The target is a phasin protein from Tepidamorphaceae.

Target sequence: MAKSASRSATAAEANVLQINQEALETVLELQMSFLETASRFAQEFTAFAAHRVEANAEDFARLTDVKSPPELLQLQLEHMRTMFEDYMREANKLMAMTSSLVRESGEAVRASCLPAEAHRKPH

Starting binder: PSLEEEMLDLFVEAKAPITRTPEYPAAMRRVGIDPDDPAVIAAQRRLAIRVFREEMRKVKRRAQ

Backbone model:
């Protein structure tokens, strides 16, 4: 009886320590996931900015060849349509990246809770 | 303001790195259009709004 009670108390202490370790690991994983996500968004904004700079430079080069008001209007229309399409595509991509972040964060939290719950004694 | 109205304002604000470069006013003058004329400035703003609405109608049709 005394040895059984002593072993139960030691097991309970080990479970609390493991829960604390898993909580710390969860926090560190969430921090790393946040930094990775921030890096992905920064890379995306950089790539989008580079794409827009290149597209604008192409349209700037076309400006030197404009010889009439209709040609200028056509260039301006094409520039605005391309810009709209690019910005819409970017918005959709950012929304998809945000949705993935929410899913990944929820999965990480649930995974951390499952091992902690499995080690908890039923009382 | 609705999400669509906010997107319109951003599109009009972002409308044209091309129109903000010195090359664009120079091209306008070359073809006989005064870039500083308030009527021209207003016409360009109306054009940006029209383009946005046309493109947004296409997006809404694809979502149907």
């Amino acid at each position: 009886m005394a040895k059984s009670a002593s072993r139960s108390a030691t097991a309970a202490e080990a479970n609390v320590l493991q829960i604390n370790q898993e909580a710390l690991e969860t926090v560190l994983e969430l921090q790393m996931s946040f930094l990775e996500t921030a890096s992905r968004f920064a890379q995306e904004f950089t790539a989008f900015a580079a794409h827009r700079v290149e597209a604008n430079a192409e349209d700037f080069a076309r400006l030197t060849d404009v010889k009439s008001p209709p040609e200028l209007l056509q260039l301006q229309l094409e520039h605005m349509r391309t810009m709209f399409e690019d910005y819409m595509r970017e918005a959709n991509k950012l929304m998809a990246m945000t949705s993935s972040l929410v899913r990944e964060s929820g999965e990480a939290v649930r995974a951390s809770c499952l091992p902690a719950e499995a080690h908890r004694k039923p009382h | 303001p609705s999400l669509e109205e906010e997107m319109l304002d951003l599109f009009v604000e972002a409308k044209a790195p091309i129109t903000r470069t010195p090359e664009y006013p120079a091209a306008m003058r070359r073809v006989g259009i005064d870039p500083d004329d308030p009527a021209v400035i207003a016409a360009q703003r109306r054009l940006a709004i029209r383009v946005f609405r046309e493109e947004m109608r296409k997006v809404k049709r694809r979502a149907q």

All structures and effects here are predicted by modelling, and none has been checked in the lab.

The mutant F11→L + Y24→E + R30→F shows a large loss of predicted affinity. In the starting binder, F11 rests against target M80, M83 and F84, Y24 lies on target L63 and hydrogen-bonds to Q76, and R30 hydrogen-bonds to the target backbone at L63 and V66. Glutamate brings charge to a greasy spot and phenylalanine cannot donate those bonds, but with no reliable pose the blame cannot be assigned. The starting design remains the parent sequence.

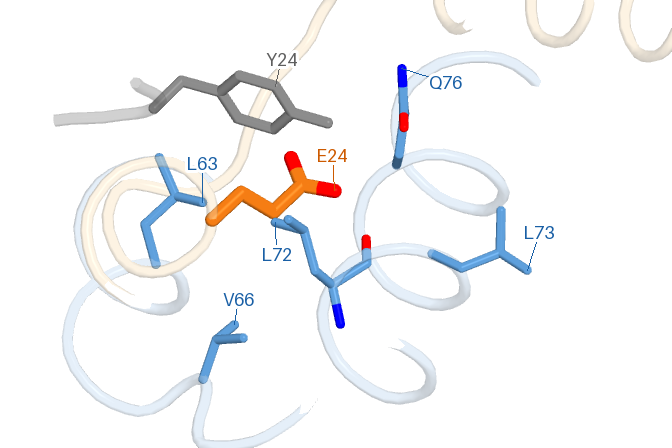
Y24→E overlaid on the parent's pose near target L63, L72 and Q76, with the old side chain gray, the new one orange and target residues blue. Here and below, any dashes link polar atoms that lie close in one sampled model; a bond that most other predictions lack is treated as absent in the text.

Let's talk about L10→I + I18→W. This pair is predicted to help binding, and it becomes the parent sequence. Binder position 10 makes no lasting contact in either form here. Position 18, on the first helix, keeps target D59, L63 and H79, and trades F60 for L75 and Q76. The broad indole probably covers this partly polar patch better than isoleucine does.

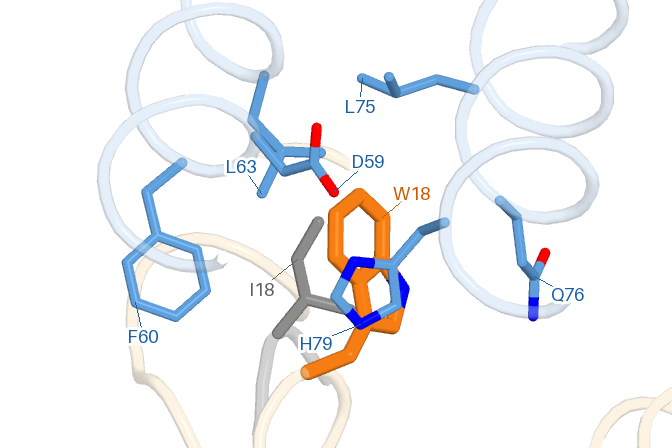
I18→W among target D59, F60, L63, L75, Q76 and H79.

With R30→L + E55→N, the modelled hold on the target is much looser. Leucine cannot reproduce the binder arginine's bonds to the target backbone, and asparagine gives up the third helix's salt bridge to target R81. Either loss could matter, and no dependable pose emerges to separate them.

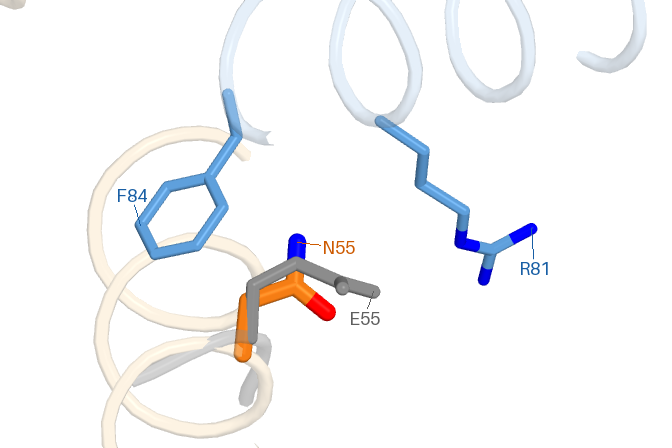
E55→N overlaid on the parent's pose beside target R81 and F84.

K15→Y + E54→Q + V59→M leaves predicted affinity about level. Binder K15 only grazes target M83, whereas tyrosine lies against H79, M80 and M83 and hydrogen-bonds to Q76. Meanwhile, binder position 59 keeps target M88 but loses F84, W18 slips off target Q76, and position 54 loses its faint contact with R81. Gains and losses may cancel, and the parent sequence stays.

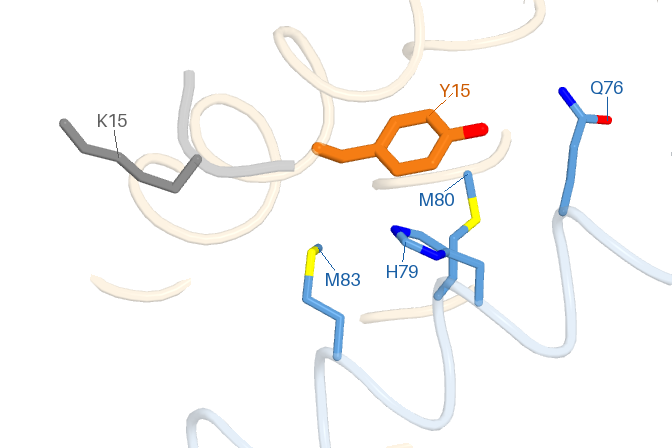
K15→Y near target Q76, H79, M80 and M83, with the old binder overlaid on the new pose.

Next is F11→T + A16→V + F52→D, which is predicted to hurt binding badly. Both binder phenylalanines sit against target F84, and A16 touches target M83. The pose becomes uncertain, but a small polar residue and a carboxylate are plausibly poor partners for such an oily surface.

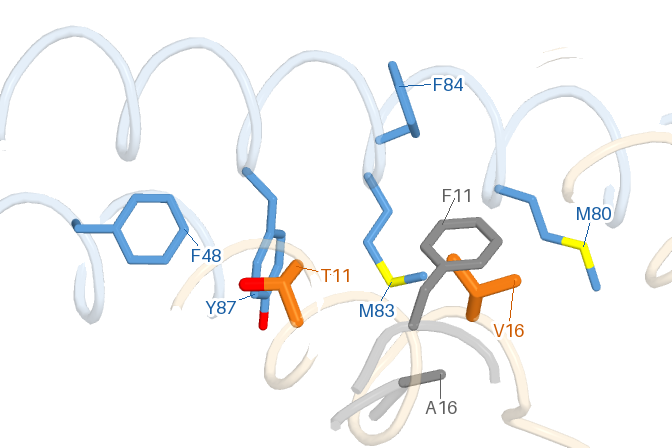
F11→T and A16→V overlaid on the parent's pose near target M80, M83, F84 and Y87.

The change W18→I + I33→L + Q44→N loosens the computed hold. Binder position 44 keeps its hydrogen bond to target Q76, and loop position 33 stays marginal. Isoleucine at 18 picks up target F60 but gives up D59, L75 and Q76, which supports tryptophan as the source of the earlier gain without isolating it.

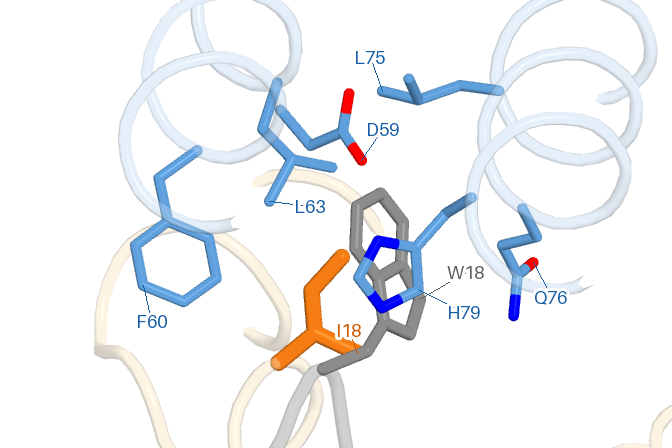
W18→I among target D59, F60, L63, L75, Q76 and H79.

For Q44→M + L47→Q, predicted affinity falls. Methionine forfeits binder Q44's hydrogen bond to target Q76, and the new glutamine at 47 supplies one instead. That glutamine also takes over leucine's place against target L77 and M80, so the likely cost is a polar amide on a hydrophobic patch.

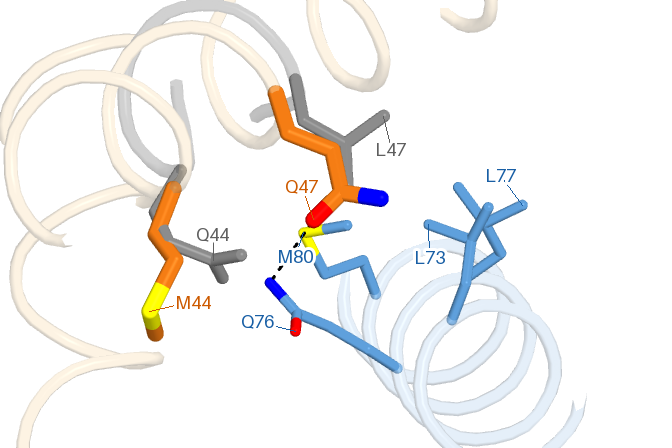
L47→Q and Q44→M beside target L73, Q76, L77 and M80.

Consider W18→L + Q44→S + F52→I, which does heavy damage to predicted binding. The binder loses the indole spanning target D59 to H79 and a ring against target F84, while serine may be too short to reach target Q76. These are only inferences, since the model settles on no pose.

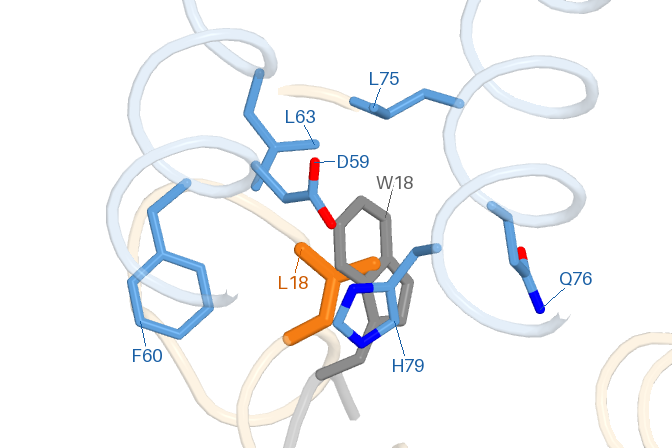
W18→L near target D59, L63, L75, Q76 and H79.

Making A27→R + V31→Y + Q44→S leaves the modelled grip far weaker. On the binder's second helix, A27 meets target L63 and V31 nestles against the K67, S68 and P69 turn. Bulky replacements may not fit there, though the placement is unreliable and Q44→S confounds the result.

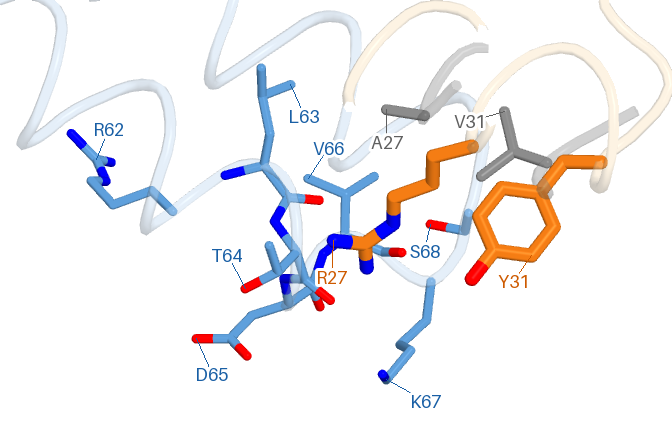
V31→Y and A27→R overlaid on the parent's pose along target R62 to S68.

F11→L + Q44→M + V51→I brings a steep drop in predicted affinity. The substitutions look mild, yet no trustworthy pose remains. Binder F11 and V51 both touch target M80, so reshaping them together may spoil the fit, and methionine again removes Q44's bond to target Q76.

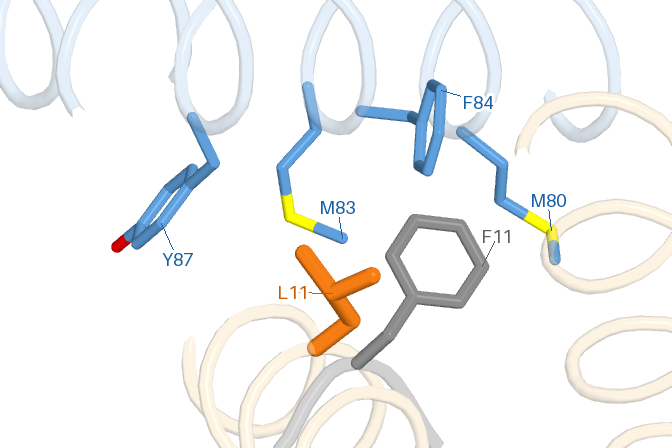
F11→L beside target M80, M83, F84 and Y87.

Now take K15→N + E23→H + Y24→V. It improves predicted binding and becomes the parent sequence. Binder N15 settles against target M80 and M83, and H23 against target F60, where the charged originals made only glancing contacts. Valine at 24 loses the hydrogen bond to target Q76 and hardly reaches L63. Removing charges beside hydrophobic residues may outweigh that loss, and the tyrosine is evidently dispensable here.

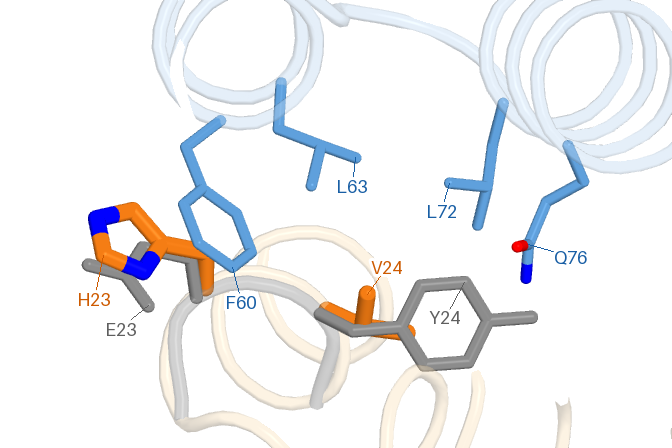
Y24→V and E23→H near target F60, L63, L72 and Q76.

After I10→V + A27→K + V31→T, the computed hold is far looser. Binder I10 touches target Y87 in the parent sequence, and valine is shorter. Lysine adds length and charge near target L63 and L72, while threonine puts a hydroxyl where binder V31 meets target P69. Without a credible pose, each remains a suspect.

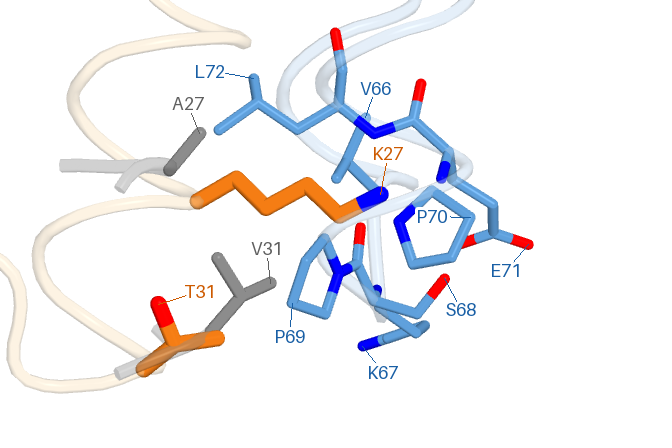
V31→T and A27→K overlaid on the parent's pose along target V66 to L72.

The mutant F11→R + L47→F + V59→Q loses a great deal of predicted affinity and has no clear pose. Binder positions 11 and 59 both face target F84, an unpromising neighbor for charged or polar groups. Phenylalanine at 47 stays hydrophobic but may be too bulky against target L73, L77 and M80.

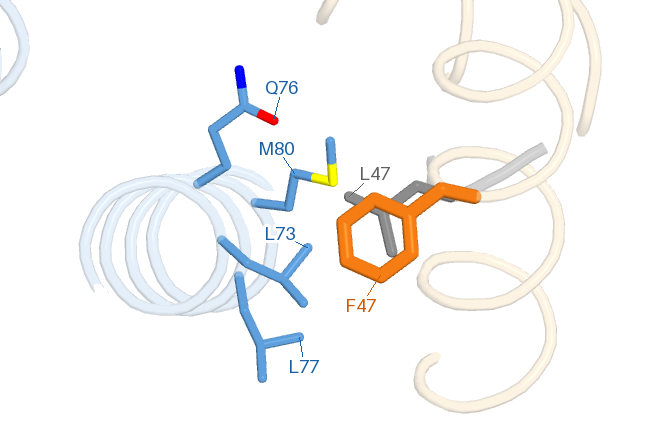
L47→F beside target L73, Q76, L77 and M80.

Let's look at F11→M + T19→N + R30→K. The trio is expected to help binding and is carried forward as the parent sequence. Binder M11 keeps target M83 and F84 and trades M80 for Y87, while binder F52 picks up M80. N19 hydrogen-bonds to target Q76, where threonine had no stable contact. K30 still bonds to the target backbone, now at T64 and V66. Each substitution seems to preserve or add a useful interaction, but none can claim the gain alone.

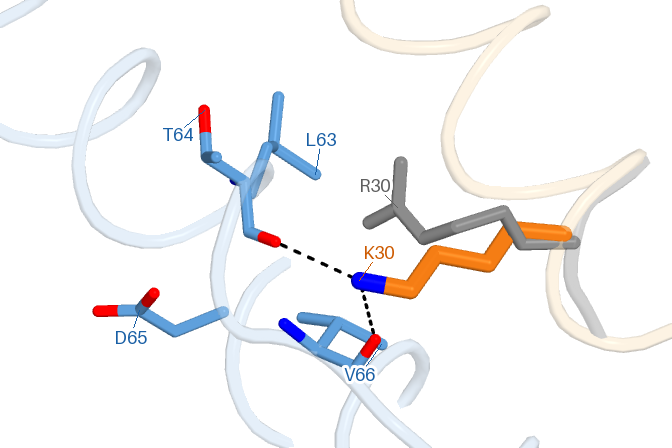
R30→K beside target L63, T64, D65 and V66.

With I33→Y + E54→Q + M56→W, the modelled hold is neither tighter nor looser. Binder Y33 rests on target P69, which isoleucine only brushes, and W56 meets target F84 just as methionine does. Position 54 stays out of contact. The extra bulk appears to buy nothing, so the parent sequence stands.

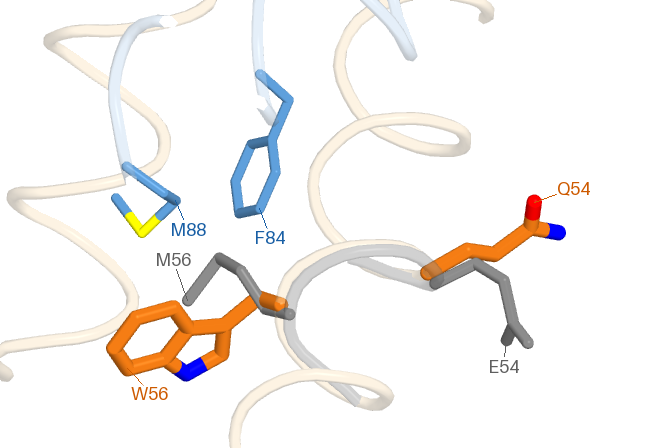
M56→W and E54→Q with target F84 and M88.

M11→I + W18→T + V24→Y gives a large loss of predicted affinity. The restored binder Y24 hydrogen-bonds to target D59 and lies against L63, L72 and Q76. However, T18 loses all of tryptophan's steady contacts, I11 keeps only target F84, and binder M7, A14 and N15 lose contacts too. The second helix's gains apparently cannot make up for weakening the first.

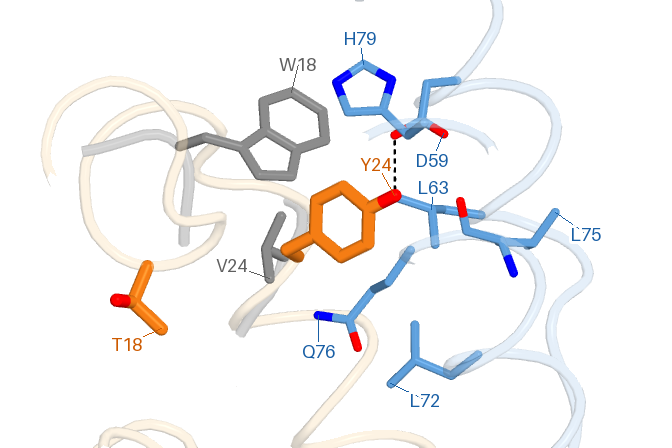
W18→T and V24→Y near target D59, L63, L72, Q76 and H79, with the old binder overlaid on the new pose.

How about I33→Y + M56→W? Predicted binding is essentially unchanged, and the pair is not kept. Binder Y33 again meets target P69, and W56 now reaches target M88 as well as F84, while binder M7 loses M88. The same pair with E54→Q fares similarly, suggesting that the charge at binder position 54 matters little.

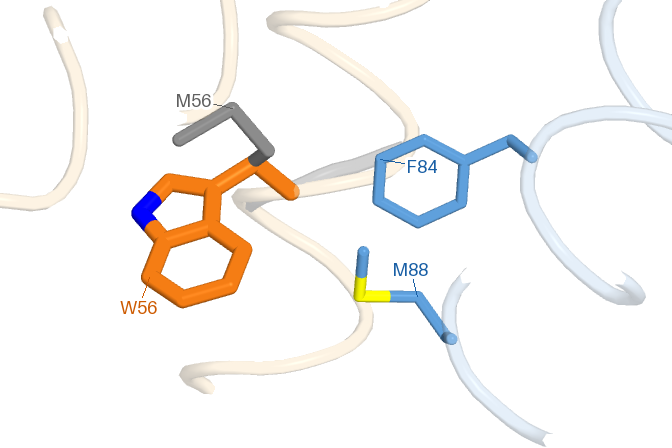
M56→W beside target F84 and M88.

The change I33→K + F52→V makes the computed grip much looser. Binder position 33 remains at the fringe near target P69. Valine at 52 still touches target F84 but no longer reaches M80, and binder W18 loses target D59 and its hydrogen bond to Q76. The smaller side chain may unsettle the wider interface, although the lysine could contribute.

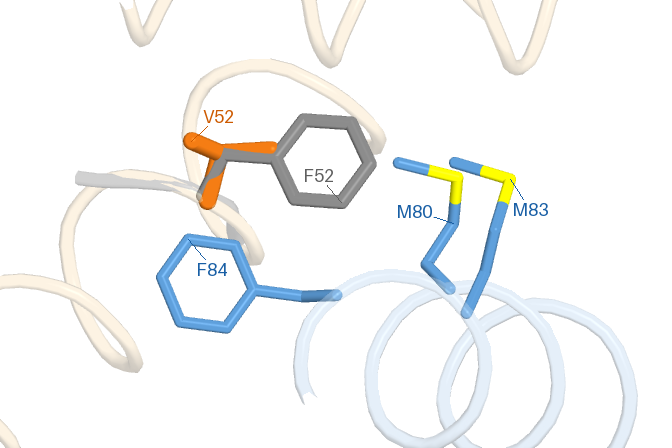
F52→V beside target M80, M83 and F84.

For M11→V + W18→R, predicted affinity drops sharply and no convincing pose is found. Valine probably lacks binder M11's reach across target M83, F84 and Y87. Arginine could in principle pair with target D59, but it is a poor substitute for an indole against F60 and L63.

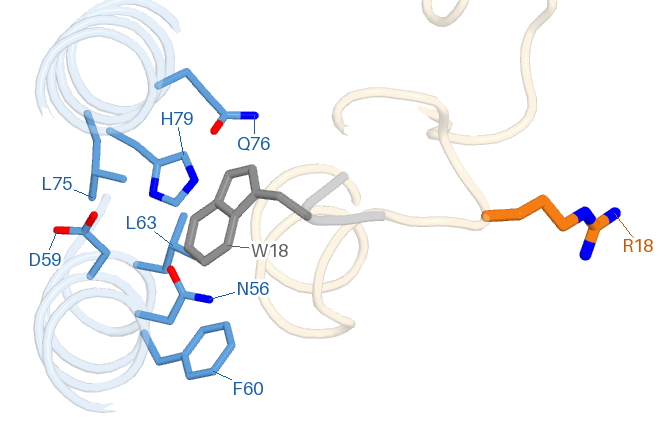
W18→R overlaid on the parent's pose among target N56, D59, F60, L63, Q76 and H79.

The best design overall carries L10→I + F11→M + K15→N + I18→W + T19→N + E23→H + Y24→V + R30→K. It is predicted to bind far better than the starting design, with a confidently modelled interface.

Final binder: PSLEEEMLDIMVEANAPWNRTPHVPAAMRKVGIDPDDPAVIAAQRRLAIRVFREEMRKVKRRAQ

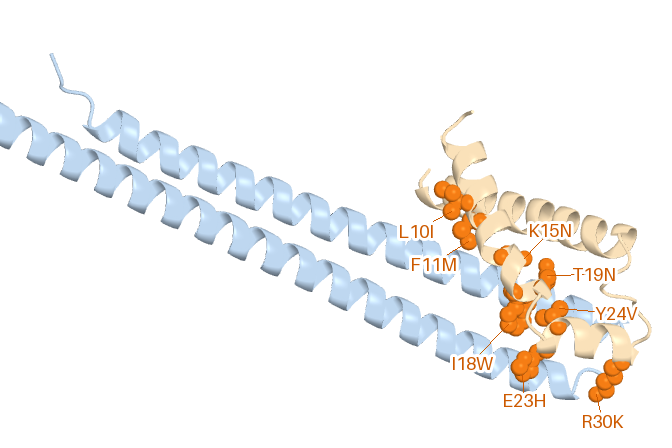
The whole final complex, with the target pale blue, the binder pale orange and side chains that differ from the start as orange spheres.

The predictions favor hydrophobic coverage of two target patches, with polar contacts around them. Against target F60, L63 and H79, they prefer tryptophan at binder position 18, which also hydrogen-bonds to Q76. Around target M80, M83 and F84, they favor methionine or phenylalanine at binder 11 and phenylalanine at 52, with L47 extending the coverage to target L73 and L77. Small nonpolar residues at binder 27 and 31 suit target L63 and the turn at P69.

The favored polar contacts are lysine or arginine at binder 30 for the target backbone near V66, asparagine at 19 for target Q76, and glutamate at 55 for target R81. Uncharged N15 and H23 fit beside the hydrophobic patches.

Most of these preferences come from combined substitutions, so they are tentative individually. The modelled results argue against shrinking binder positions 18 and 52, putting short branched or polar residues at 11, making 47 polar, or crowding 27 and 31. Added aromatic bulk at 33 and 56 is tolerated but brings no predicted benefit.